An antibody Fv against a metal-binding protein

The binder covers a patch of helix and loop on its target, a metal-binding protein. The helical part presents glutamates and an arginine among hydrophobic side chains, while a neighbouring loop offers a lysine, cysteines, an asparagine and a phenylalanine.

Target sequence: MSTEIHAHNVLNLLRERPMSKPELEQAVSEAFGEQARFRTCKCNGFNLDSLLEFFIEREKVIVKDGIWSVNAERVCSH

Starting antibody Fv: VH: QITLKESGPTLVKPTQTLTLTCTVSGFDLEIKGLNWIRQPPGKALEWLGVIRRNDYRRYNAAFMSRLTITKDNSKNQVVLTMNNMDPVDTATYYCARDSRNEFGLDIEYWGQGTLVTVSS VL: DIQMTQSPSSLSASVGDRVTITCKASQDINILLAWYQQKPGKAPKLLIYDSSDRETGVPDRFSGSGYGTDFTFTISSLQPEDIATYFCQQVLFRPNTFGQGTKLEIK

Predicted starting complex, target first:
């Protein structure tokens, strides 16, 4: 059974602590497995690389000096 | 009313530097991203790059060694600079604002375009 | 870079015909694909975003579908004013690459 993980779970890891991309990749692999697939409200089936690209391009995350963090200005929008 | 207008048209000699200015109105450059896209005559559109809030910039790798995008929010202007122009760079250049929906960066608003001709 | 391969490159059809154009991405782009119409001498106009959602003011005869790598754009009943070049764009990965276009003519 393939279980897709909601993308906010990856954002939650970054909320707990900002981290480098390799640290985030390892944290996601440890939490959800290397084969994990992710979903948003409209998109299904992201792998981690495509999910992270989606986050950057929609400004859900900020990358500064190689450190990824959640963009607080974009997270609680209703 | 949202408007985008490119400077020009421009004639440039090979090896010279192209500078194009996009003047915008009706939206905030601090909030919305502005893209540069070109279309060589009879060919596909090519995405060149984008500038957004917080000086976020992305460039197409094929051009990034000679491409710079800057902005001046007080003048509502975005500037494209492309060094070392070559005749193959002859194209219509567009500035364009994305729609920034949650699922995509489709291009909702386009300038009318400006012709850049590179010839000796 | 993601390649967007569009088919056919040109197409001639009669008023009232159903027209179908396809786009194939070299890797999975989910639903993150847009379709544009470009009339000669004009800037492109957005018709479809997120694979199947019509932009405001776009007639119902224009539609899109697809997921992953294979996408379809359809005009259900071709009108004379639909003469244009149509192209897709993927909007997941940088650079946000465009298809090479389909030139549509009325015969």
């Amino acid at each position: 059974m393939s279980t897709e993980i909601h993308a906010h779970n990856v954002l939650n890891l970054l909320r707990e602590r900002p981290m480098s991309k390799p640290e985030l990749e390892q944290a996601v692999s440890e939490a959800f497995g290397e084969q994990a697939r992710f979903r948003t409200c409209k998109c299904n089936g992201f792998n981690l690389d495509s999910l992270l690209e989606f986050f950057i391009e929609r400004e859900k995350v900020i990358v500064k000096d190689g450190i990824w963090s959640v963009n607080a200005e974009r997270v609680c929008s209703h | 009313q949202i408007t985008l207008k490119e400077s020009g048209p421009t004639l440039v000699k090979p090896t010279q530097t192209l500078t194009l200015t996009c003047t915008v109105s009706g939206f905030d450059l601090e909030i919305k991203g502005l893209n540069w896209i070109r279309q060589p005559p009879g060919k596909a559109l090519e995405w060149l790059g984008v500038i957004r809030r917080n000086d976020y910039r992305r460039y197409n790798a094929a051009f990034m060694s000679r491409l710079t995008i800057t902005k001046d929010n007080s003048k509502n202007q975005v500037v494209l600079t492309m060094n070392n122009m070559d005749p193959v760079d002859t194209a219509t250049y567009y500035c364009a604002r994305d729609s920034r929906n949650e699922f995509g960066l489709d291009i909702e608003y386009w300038g009318q375009g400006t012709l850049v001709t590179v010839s000796s | 870079d993601i390649q967007m391969t569009q088919s056919p490159s040109s197409l001639s059809a009669s008023v009232g015909d159903r027209v179908t154009i396809t786009c194939k991405a070299s890797q999975d782009i989910n639903i993150l694909l847009a379709w544009y119409q470009q009339k000669p001498g004009k800037a492109p106009k957005l018709l479809i975003y997120d694979s199947s959602d019509r932009e405001t003011g776009v007639p119902d005869r224009f539609s899109g579908s697809g997921y992953g790598t294979d996408f379809t754009f359809t005009i259900s009943s071709l009108q004379p004013e639909d003469i244009a070049t149509y192209f897709c764009q993927q909007v997941l990965f940088r650079p946000n690459t465009f298809g090479q276009g389909t030139k549509l003519e009325i015969k």

Binder residues carry HC for the heavy chain or LC for the light chain, and all others belong to the target. Numbering runs sequentially along each chain rather than by an antibody scheme. Every structure and outcome here is computed, and none is measured. Each trial is built on and compared with the parent sequence, the best design so far.

What happens with leucine in place of HC Arg58 and histidine in place of LC Leu32? The variant is predicted to bind more weakly and is dropped. HC Arg58 only grazes the target's Ile56 and Glu57, whereas LC Leu32 rests against Cys43, Phe46 and Phe54. A polar histidine may suit that hydrophobic patch poorly, but the variant has no reliable modelled complex, and neither change is tested alone.

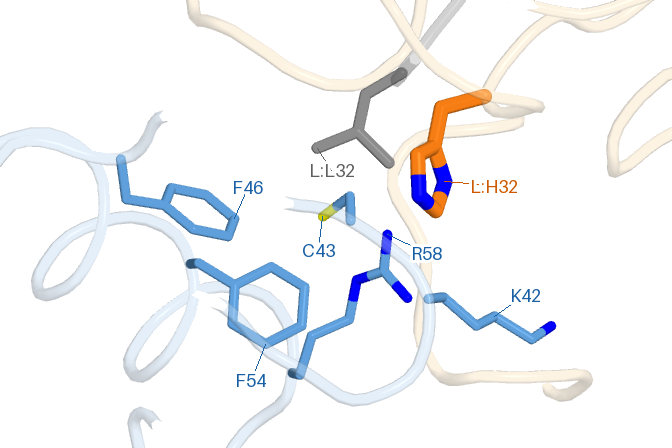
Histidine in place of LC Leu32 near target Cys43, Phe46 and Phe54, with the old side chain gray, the new one orange and target residues blue. Dashes in these pictures mark polar contacts in a single prediction; the text counts only contacts that most of the models share.

How does the binder fare with tyrosine in place of HC Arg52, alanine in place of HC Gly104, isoleucine in place of HC Leu105 and arginine in place of LC Asn30? Together they are predicted to impair binding, so the parent sequence stays. HC Arg52 and LC Asn30 hydrogen-bond to the target backbone at Glu57 and Asn44 respectively, HC Leu105 lies against Glu57 and Arg58, and HC Gly104 makes no lasting contact. The variant cannot be placed with confidence, leaving the cause open.

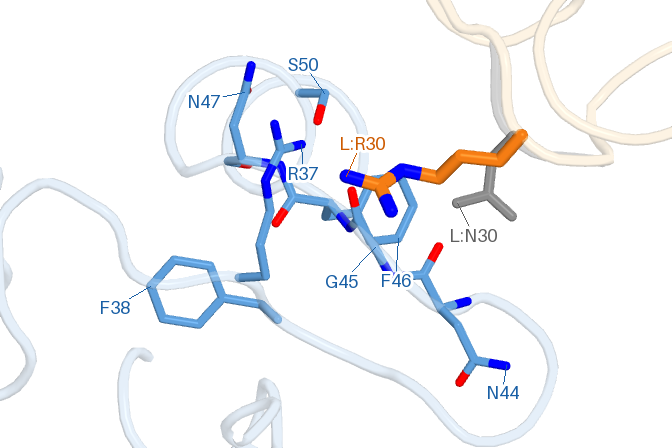
Arginine in place of LC Asn30, laid onto the parent's pose near target Asn44, Gly45 and Phe46.

What does glutamate in place of LC Leu32 do? It is predicted to weaken binding and is not kept. Its contacts are uncertain, but bringing a charge up against Cys43, Phe46 and Phe54 probably costs hydration without supplying a partner.

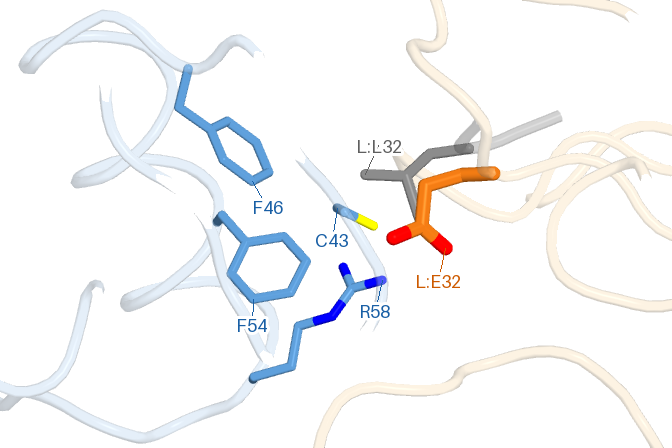
Glutamate in place of LC Leu32, with target Cys43, Phe46, Phe54 and Arg58.

What about tyrosine in place of LC Leu32? This variant is also predicted to bind more weakly, and leucine stays. No dependable structure emerges. Since a large aromatic residue does not substitute for leucine either, the site may select for size and shape as well as hydrophobicity.

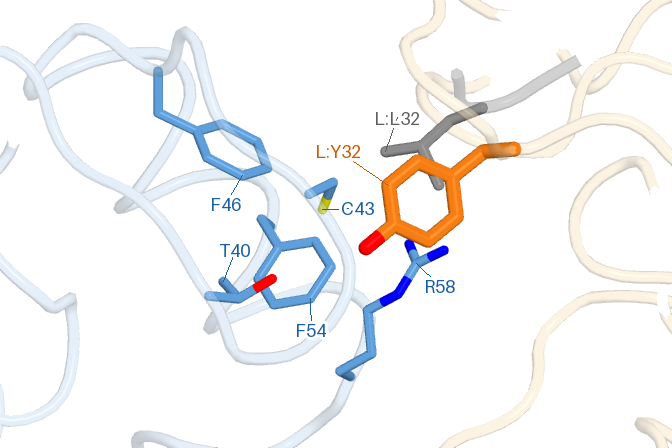
Tyrosine in place of LC Leu32, with target Cys43, Phe46 and Phe54.

What is the effect of tyrosine in place of HC Arg53? The change is predicted to impair binding and is set aside. The arginine forms a salt bridge with Glu73, although it also sits near the positive Arg74. Losing the bridge might outweigh relief from repulsion, or the rigid ring might fit badly; the variant's placement is too uncertain to say.

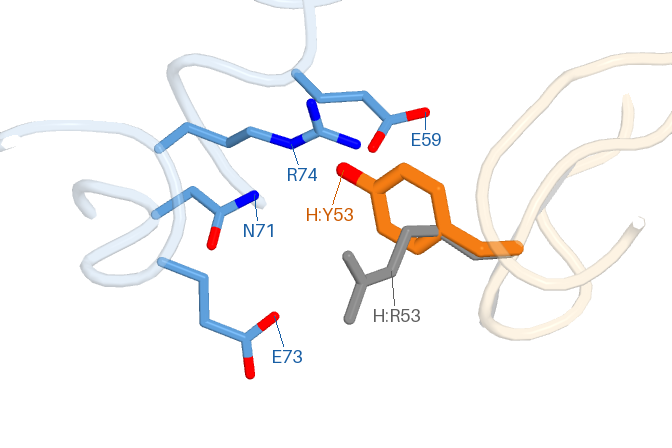
Tyrosine in place of HC Arg53, laid onto the parent's pose near target Glu59, Glu73 and Arg74.

How does lysine in place of HC Tyr56 compare? Weaker binding is predicted, so tyrosine remains. It leans on Ile56 and hydrogen-bonds to Glu57. Lysine could in principle pair with that glutamate but presumably lacks the ring's packing surface, though no trustworthy complex is available to check.

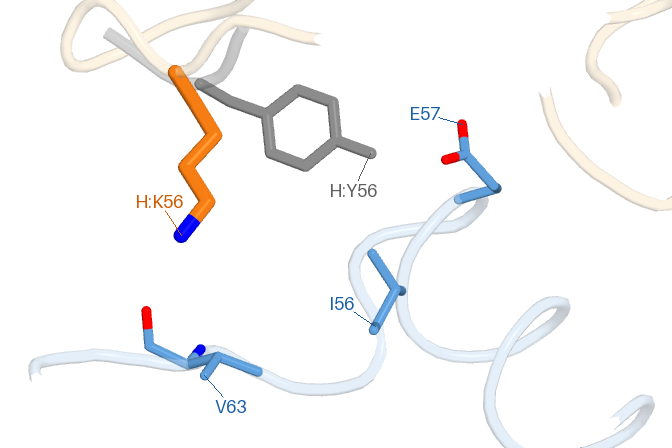
Lysine in place of HC Tyr56, laid onto the parent's pose near target Ile56 and Glu57.

What follows from glutamine in place of HC Arg100 and tryptophan in place of LC Asp53? Predicted binding is about the same, and the parent sequence stands. Neither residue at HC position 100 holds a steady contact. The tryptophan gives up a salt bridge to Lys42 and makes nothing lasting in return, which suggests that this bridge is dispensable, perhaps because LC Asp50 also pairs with Lys42.

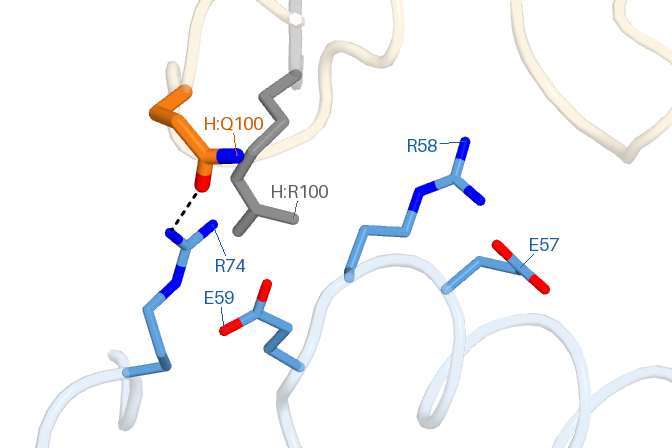
Glutamine in place of HC Arg100, with target Glu57, Arg58, Glu59 and Arg74.

What happens with aspartate in place of HC Gly104? Predicted binding hardly moves, and glycine is retained. Where glycine has no steady contact, aspartate just brushes Lys42. The binder shifts, gaining hydrogen bonds from LC Tyr67 to Asn44 and from the LC Leu92 backbone to Arg58, plus contact between LC Phe93 and Glu57, but losing the LC Asp53 bridge to Lys42. These effects may roughly cancel.

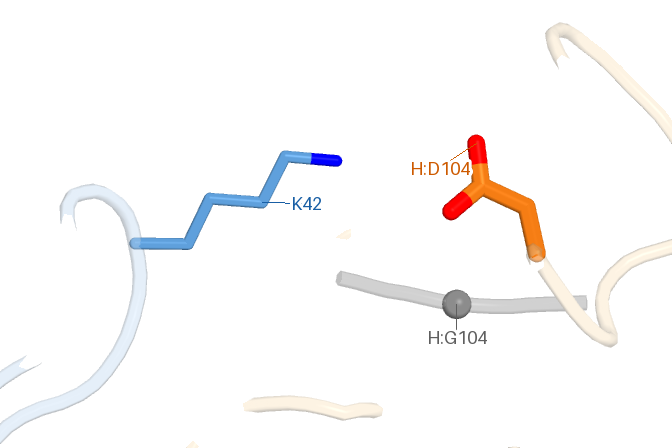
Aspartate in place of HC Gly104 near target Lys42, with the old binder laid onto the new pose.

What comes of methionine in place of HC Arg53, glutamine in place of both HC Arg100 and HC Phe103, and glutamate in place of LC Asp50? Binding is predicted to be essentially unchanged, and none is carried forward. HC Met53 trades the Glu73 bridge for packing against Glu59, and HC Gln100 stays out of steady contact. HC Gln103 keeps a backbone hydrogen bond to Arg58 while reaching Thr40 and Lys42, and LC Glu50 preserves the Lys42 bridge. Elsewhere HC Arg58 gains a bridge to Glu53, but light-chain contacts with Cys43, Asn44 and Phe54 fall away, possibly offsetting the gains.

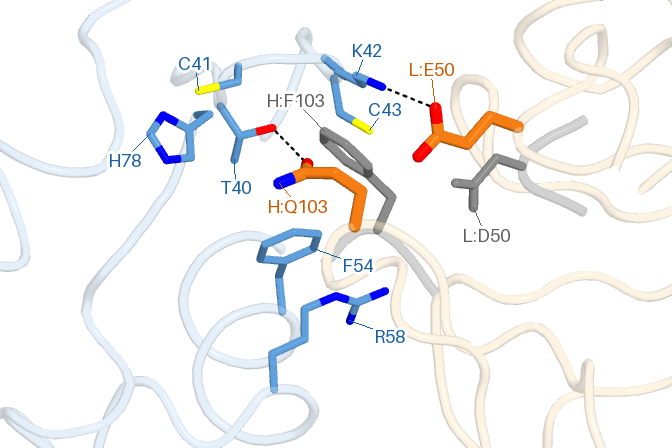
Glutamine in place of HC Phe103 and glutamate in place of LC Asp50, with target Thr40, Lys42 and Arg58.

What does aspartate in place of HC Phe103 do? It is predicted to improve binding and enters the parent sequence. Phenylalanine at this CDR-H3 position engages Arg58 through a backbone hydrogen bond. Aspartate lies against Arg58 and forms a salt bridge with Lys60, so a small acid appears to suit these basic surroundings better than a ring.

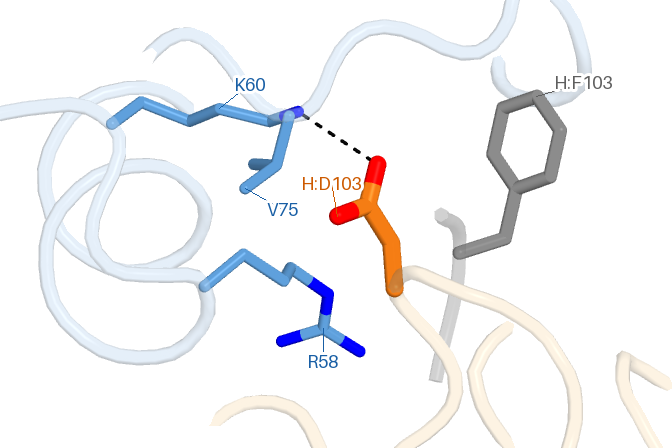
Aspartate in place of HC Phe103 near target Arg58 and Lys60, with the old binder laid onto the new pose.

How do phenylalanine in place of HC Arg52 and leucine in place of LC Arg94 fare? The variant is predicted to bind more tightly, and both changes are kept. HC Phe52 gives up a hydrogen bond to the Glu57 backbone but covers Glu57 as well as Glu59. LC Leu94 still touches Glu57, exchanging the salt bridge for a hydrogen bond from its own backbone. As the binder resettles, HC Arg53 engages Glu59, while the HC Asp103 bridge to Lys60 and the LC Asp53 bridge to Lys42 disappear. Fit around the glutamates may matter more here than charge pairing, though neither change can be credited alone.

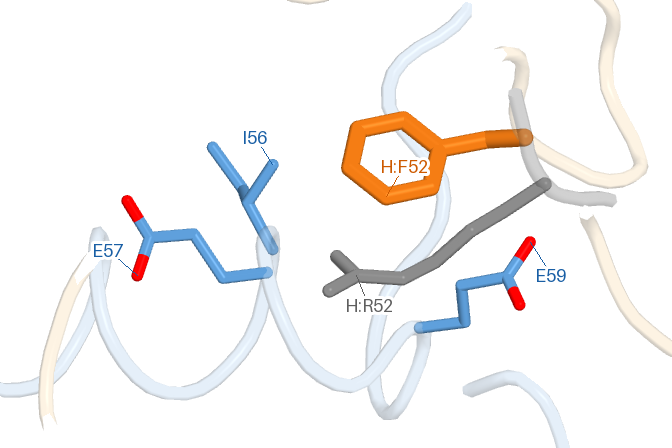
Phenylalanine in place of HC Arg52 near target Ile56, Glu57 and Glu59, with the old binder laid onto the new pose.

What about aspartate in place of HC Asn101? Tighter binding is predicted, and this becomes the parent sequence. A hydrogen bond to Lys42 turns into a salt bridge with almost no difference in side-chain size. Added charge attraction is the likely reason, although some heavy-chain packing also rearranges.

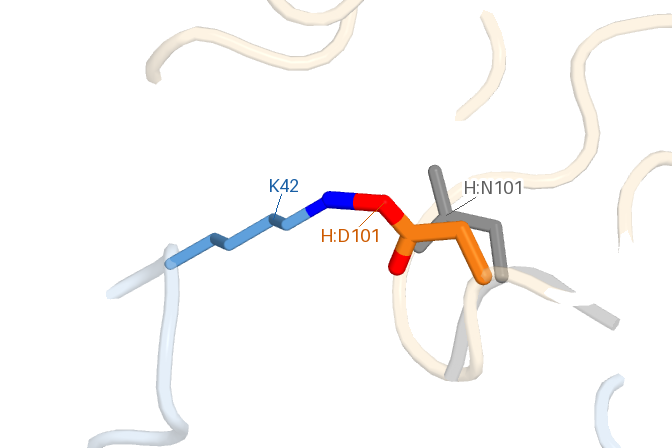
Aspartate in place of HC Asn101, with target Lys42.

What results from arginine in place of HC Gly33, lysine in place of HC Arg58, aspartate in place of HC Glu102 and alanine in place of LC Val91? The set is predicted to improve binding, and all four are adopted. HC Arg33 reaches the Glu57 backbone with a hydrogen bond, where glycine only skims Glu59. HC Asp102 pairs with Lys42, leaving the glutamate's partners Lys60 and Cys76. HC Lys58 maintains the parent's bridges to Glu53 and Glu57, and LC Ala91 keeps a backbone hydrogen bond to the target's Arg58. The new contacts are plausible contributors, but the trial does not separate them.

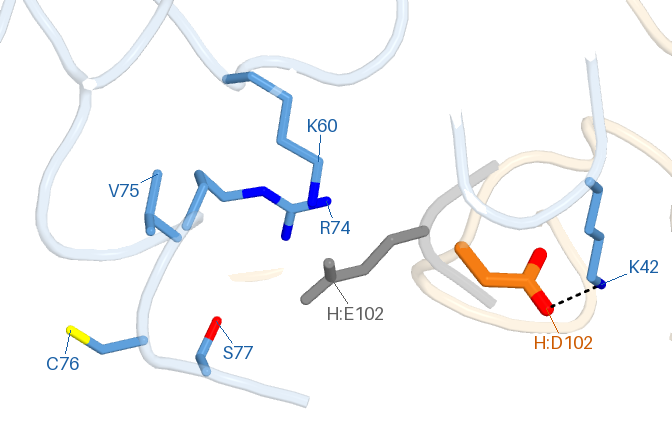
Aspartate in place of HC Glu102, with target Lys42, Lys60 and Cys76.

What is the effect of glutamine in place of HC Arg33 and arginine in place of LC Leu94? The variant is predicted to bind far more weakly and is discarded. HC Gln33 loses the bond to the Glu57 backbone, while LC Arg94 adds a salt bridge to Glu57. The binder moves, drawing HC Phe52 off Glu57 and HC Arg53 off Glu59. The extra bridge apparently cannot make up for these losses, whichever change causes them.

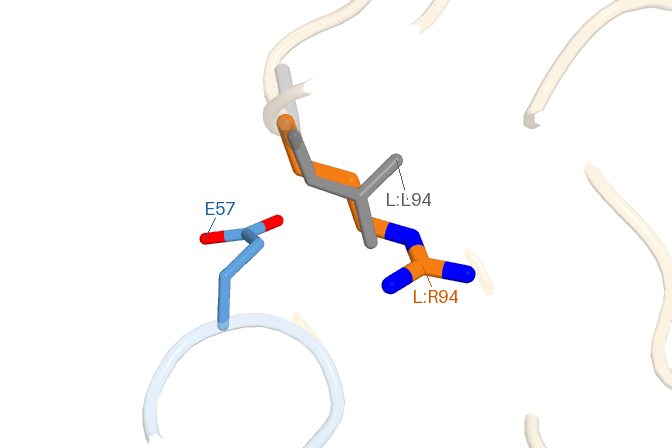
Arginine in place of LC Leu94 near target Glu57, with the old binder laid onto the new pose.

How does aspartate in place of LC Asn30 compare? It is predicted to impair binding, so asparagine stays. Both residues touch Cys43 and hydrogen-bond to the Asn44 backbone, so their own contacts do not explain the result. The cost may be indirect, as LC Leu32 loses contact with Lys42 and LC Tyr67 loses its hydrogen bond to Asn44.

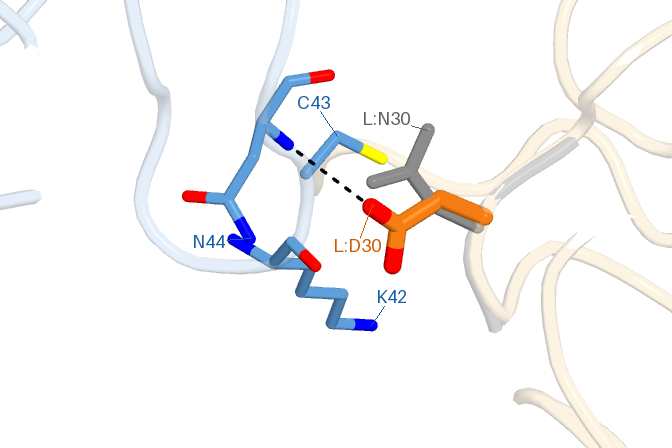
Aspartate in place of LC Asn30, with target Lys42, Cys43 and Asn44.

What happens with isoleucine in place of LC Asn30 and glutamate in place of LC Leu92? Much weaker binding is predicted, and neither is kept. Isoleucine's side chain cannot hydrogen-bond to the Asn44 backbone, and glutamate puts a charge where leucine meets Phe46 and Phe54. Either could be harmful, but the variant yields no convincing complex to examine.

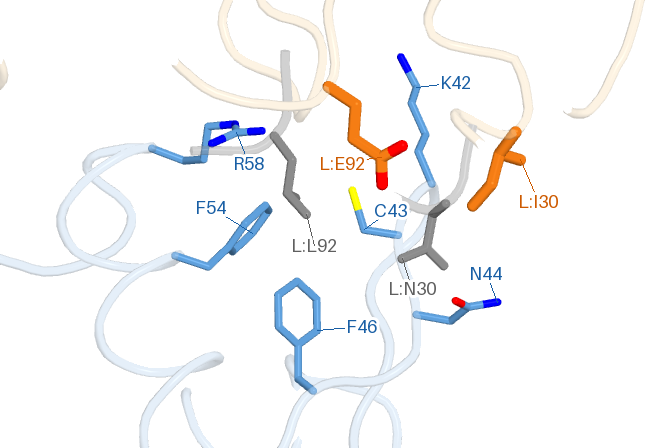
Glutamate in place of LC Leu92 and isoleucine in place of LC Asn30, with target Cys43, Asn44, Phe46 and Phe54.

What does glutamate in place of HC Asp98 do? The variant is predicted to bind more tightly, and the change is kept. Neither acid makes steady contact with the target. However, HC Arg33 gains a salt bridge to Glu59, and HC Phe52 moves its packing from Glu57 to Ile56, so the longer side chain may act by repositioning other binder residues.

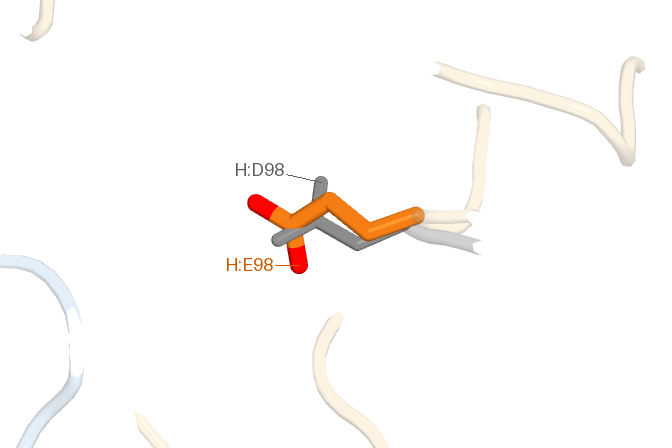
Glutamate in place of HC Asp98, with no target residue close enough to draw.

That variant is the best design overall, and it is predicted to bind far more tightly than the start.

Its sequence: VH: QITLKESGPTLVKPTQTLTLTCTVSGFDLEIKRLNWIRQPPGKALEWLGVIFRNDYRKYNAAFMSRLTITKDNSKNQVVLTMNNMDPVDTATYYCARESRDDDGLDIEYWGQGTLVTVSS VL: DIQMTQSPSSLSASVGDRVTITCKASQDINILLAWYQQKPGKAPKLLIYDSSDRETGVPDRFSGSGYGTDFTFTISSLQPEDIATYFCQQALFLPNTFGQGTKLEIK

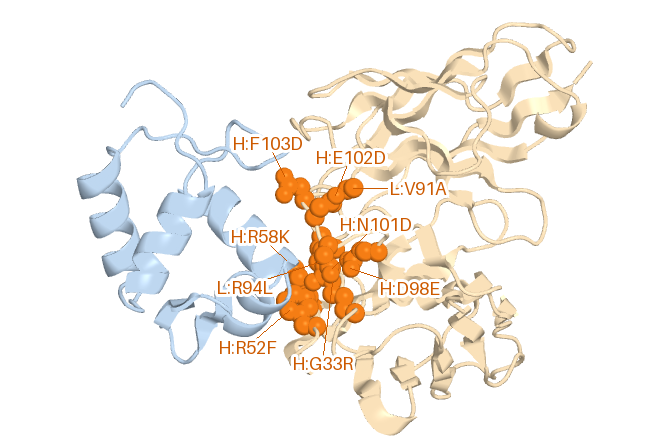
The whole final complex, with the target pale blue, the binder pale orange and side chains that differ from the start as orange spheres.

Against this target, the predictions favor hydrophobic light-chain residues over the patch around Cys43, Phe46 and Phe54: LC Leu32, LC Leu92 and LC Phe93, with the neutral amide of LC Asn30 bonding to the Asn44 backbone. They favor short acids facing the basic residues, with HC Asp101 ending up at Arg74, HC Asp102 and LC Asp50 at Lys42, and HC Asp103 touching Lys42 and Arg58. Along Ile56 to Glu59, they prefer packing from HC Phe52, HC Leu105 and LC Leu94 mixed with positive charge from HC Arg33, HC Arg53 and HC Lys58, apparently helped indirectly by HC Glu98.

The predictions disfavor an acid or a bulky ring at LC position 32, aspartate at LC position 30, tyrosine at HC position 53 and, in the starting design, lysine at HC position 56. The largest predicted losses come from paired changes, HC Gln33 with LC Arg94 and LC Ile30 with LC Glu92. Opposite charge alone does not ensure a predicted gain on this surface, and it seems to help most where packing and backbone hydrogen bonds are largely preserved.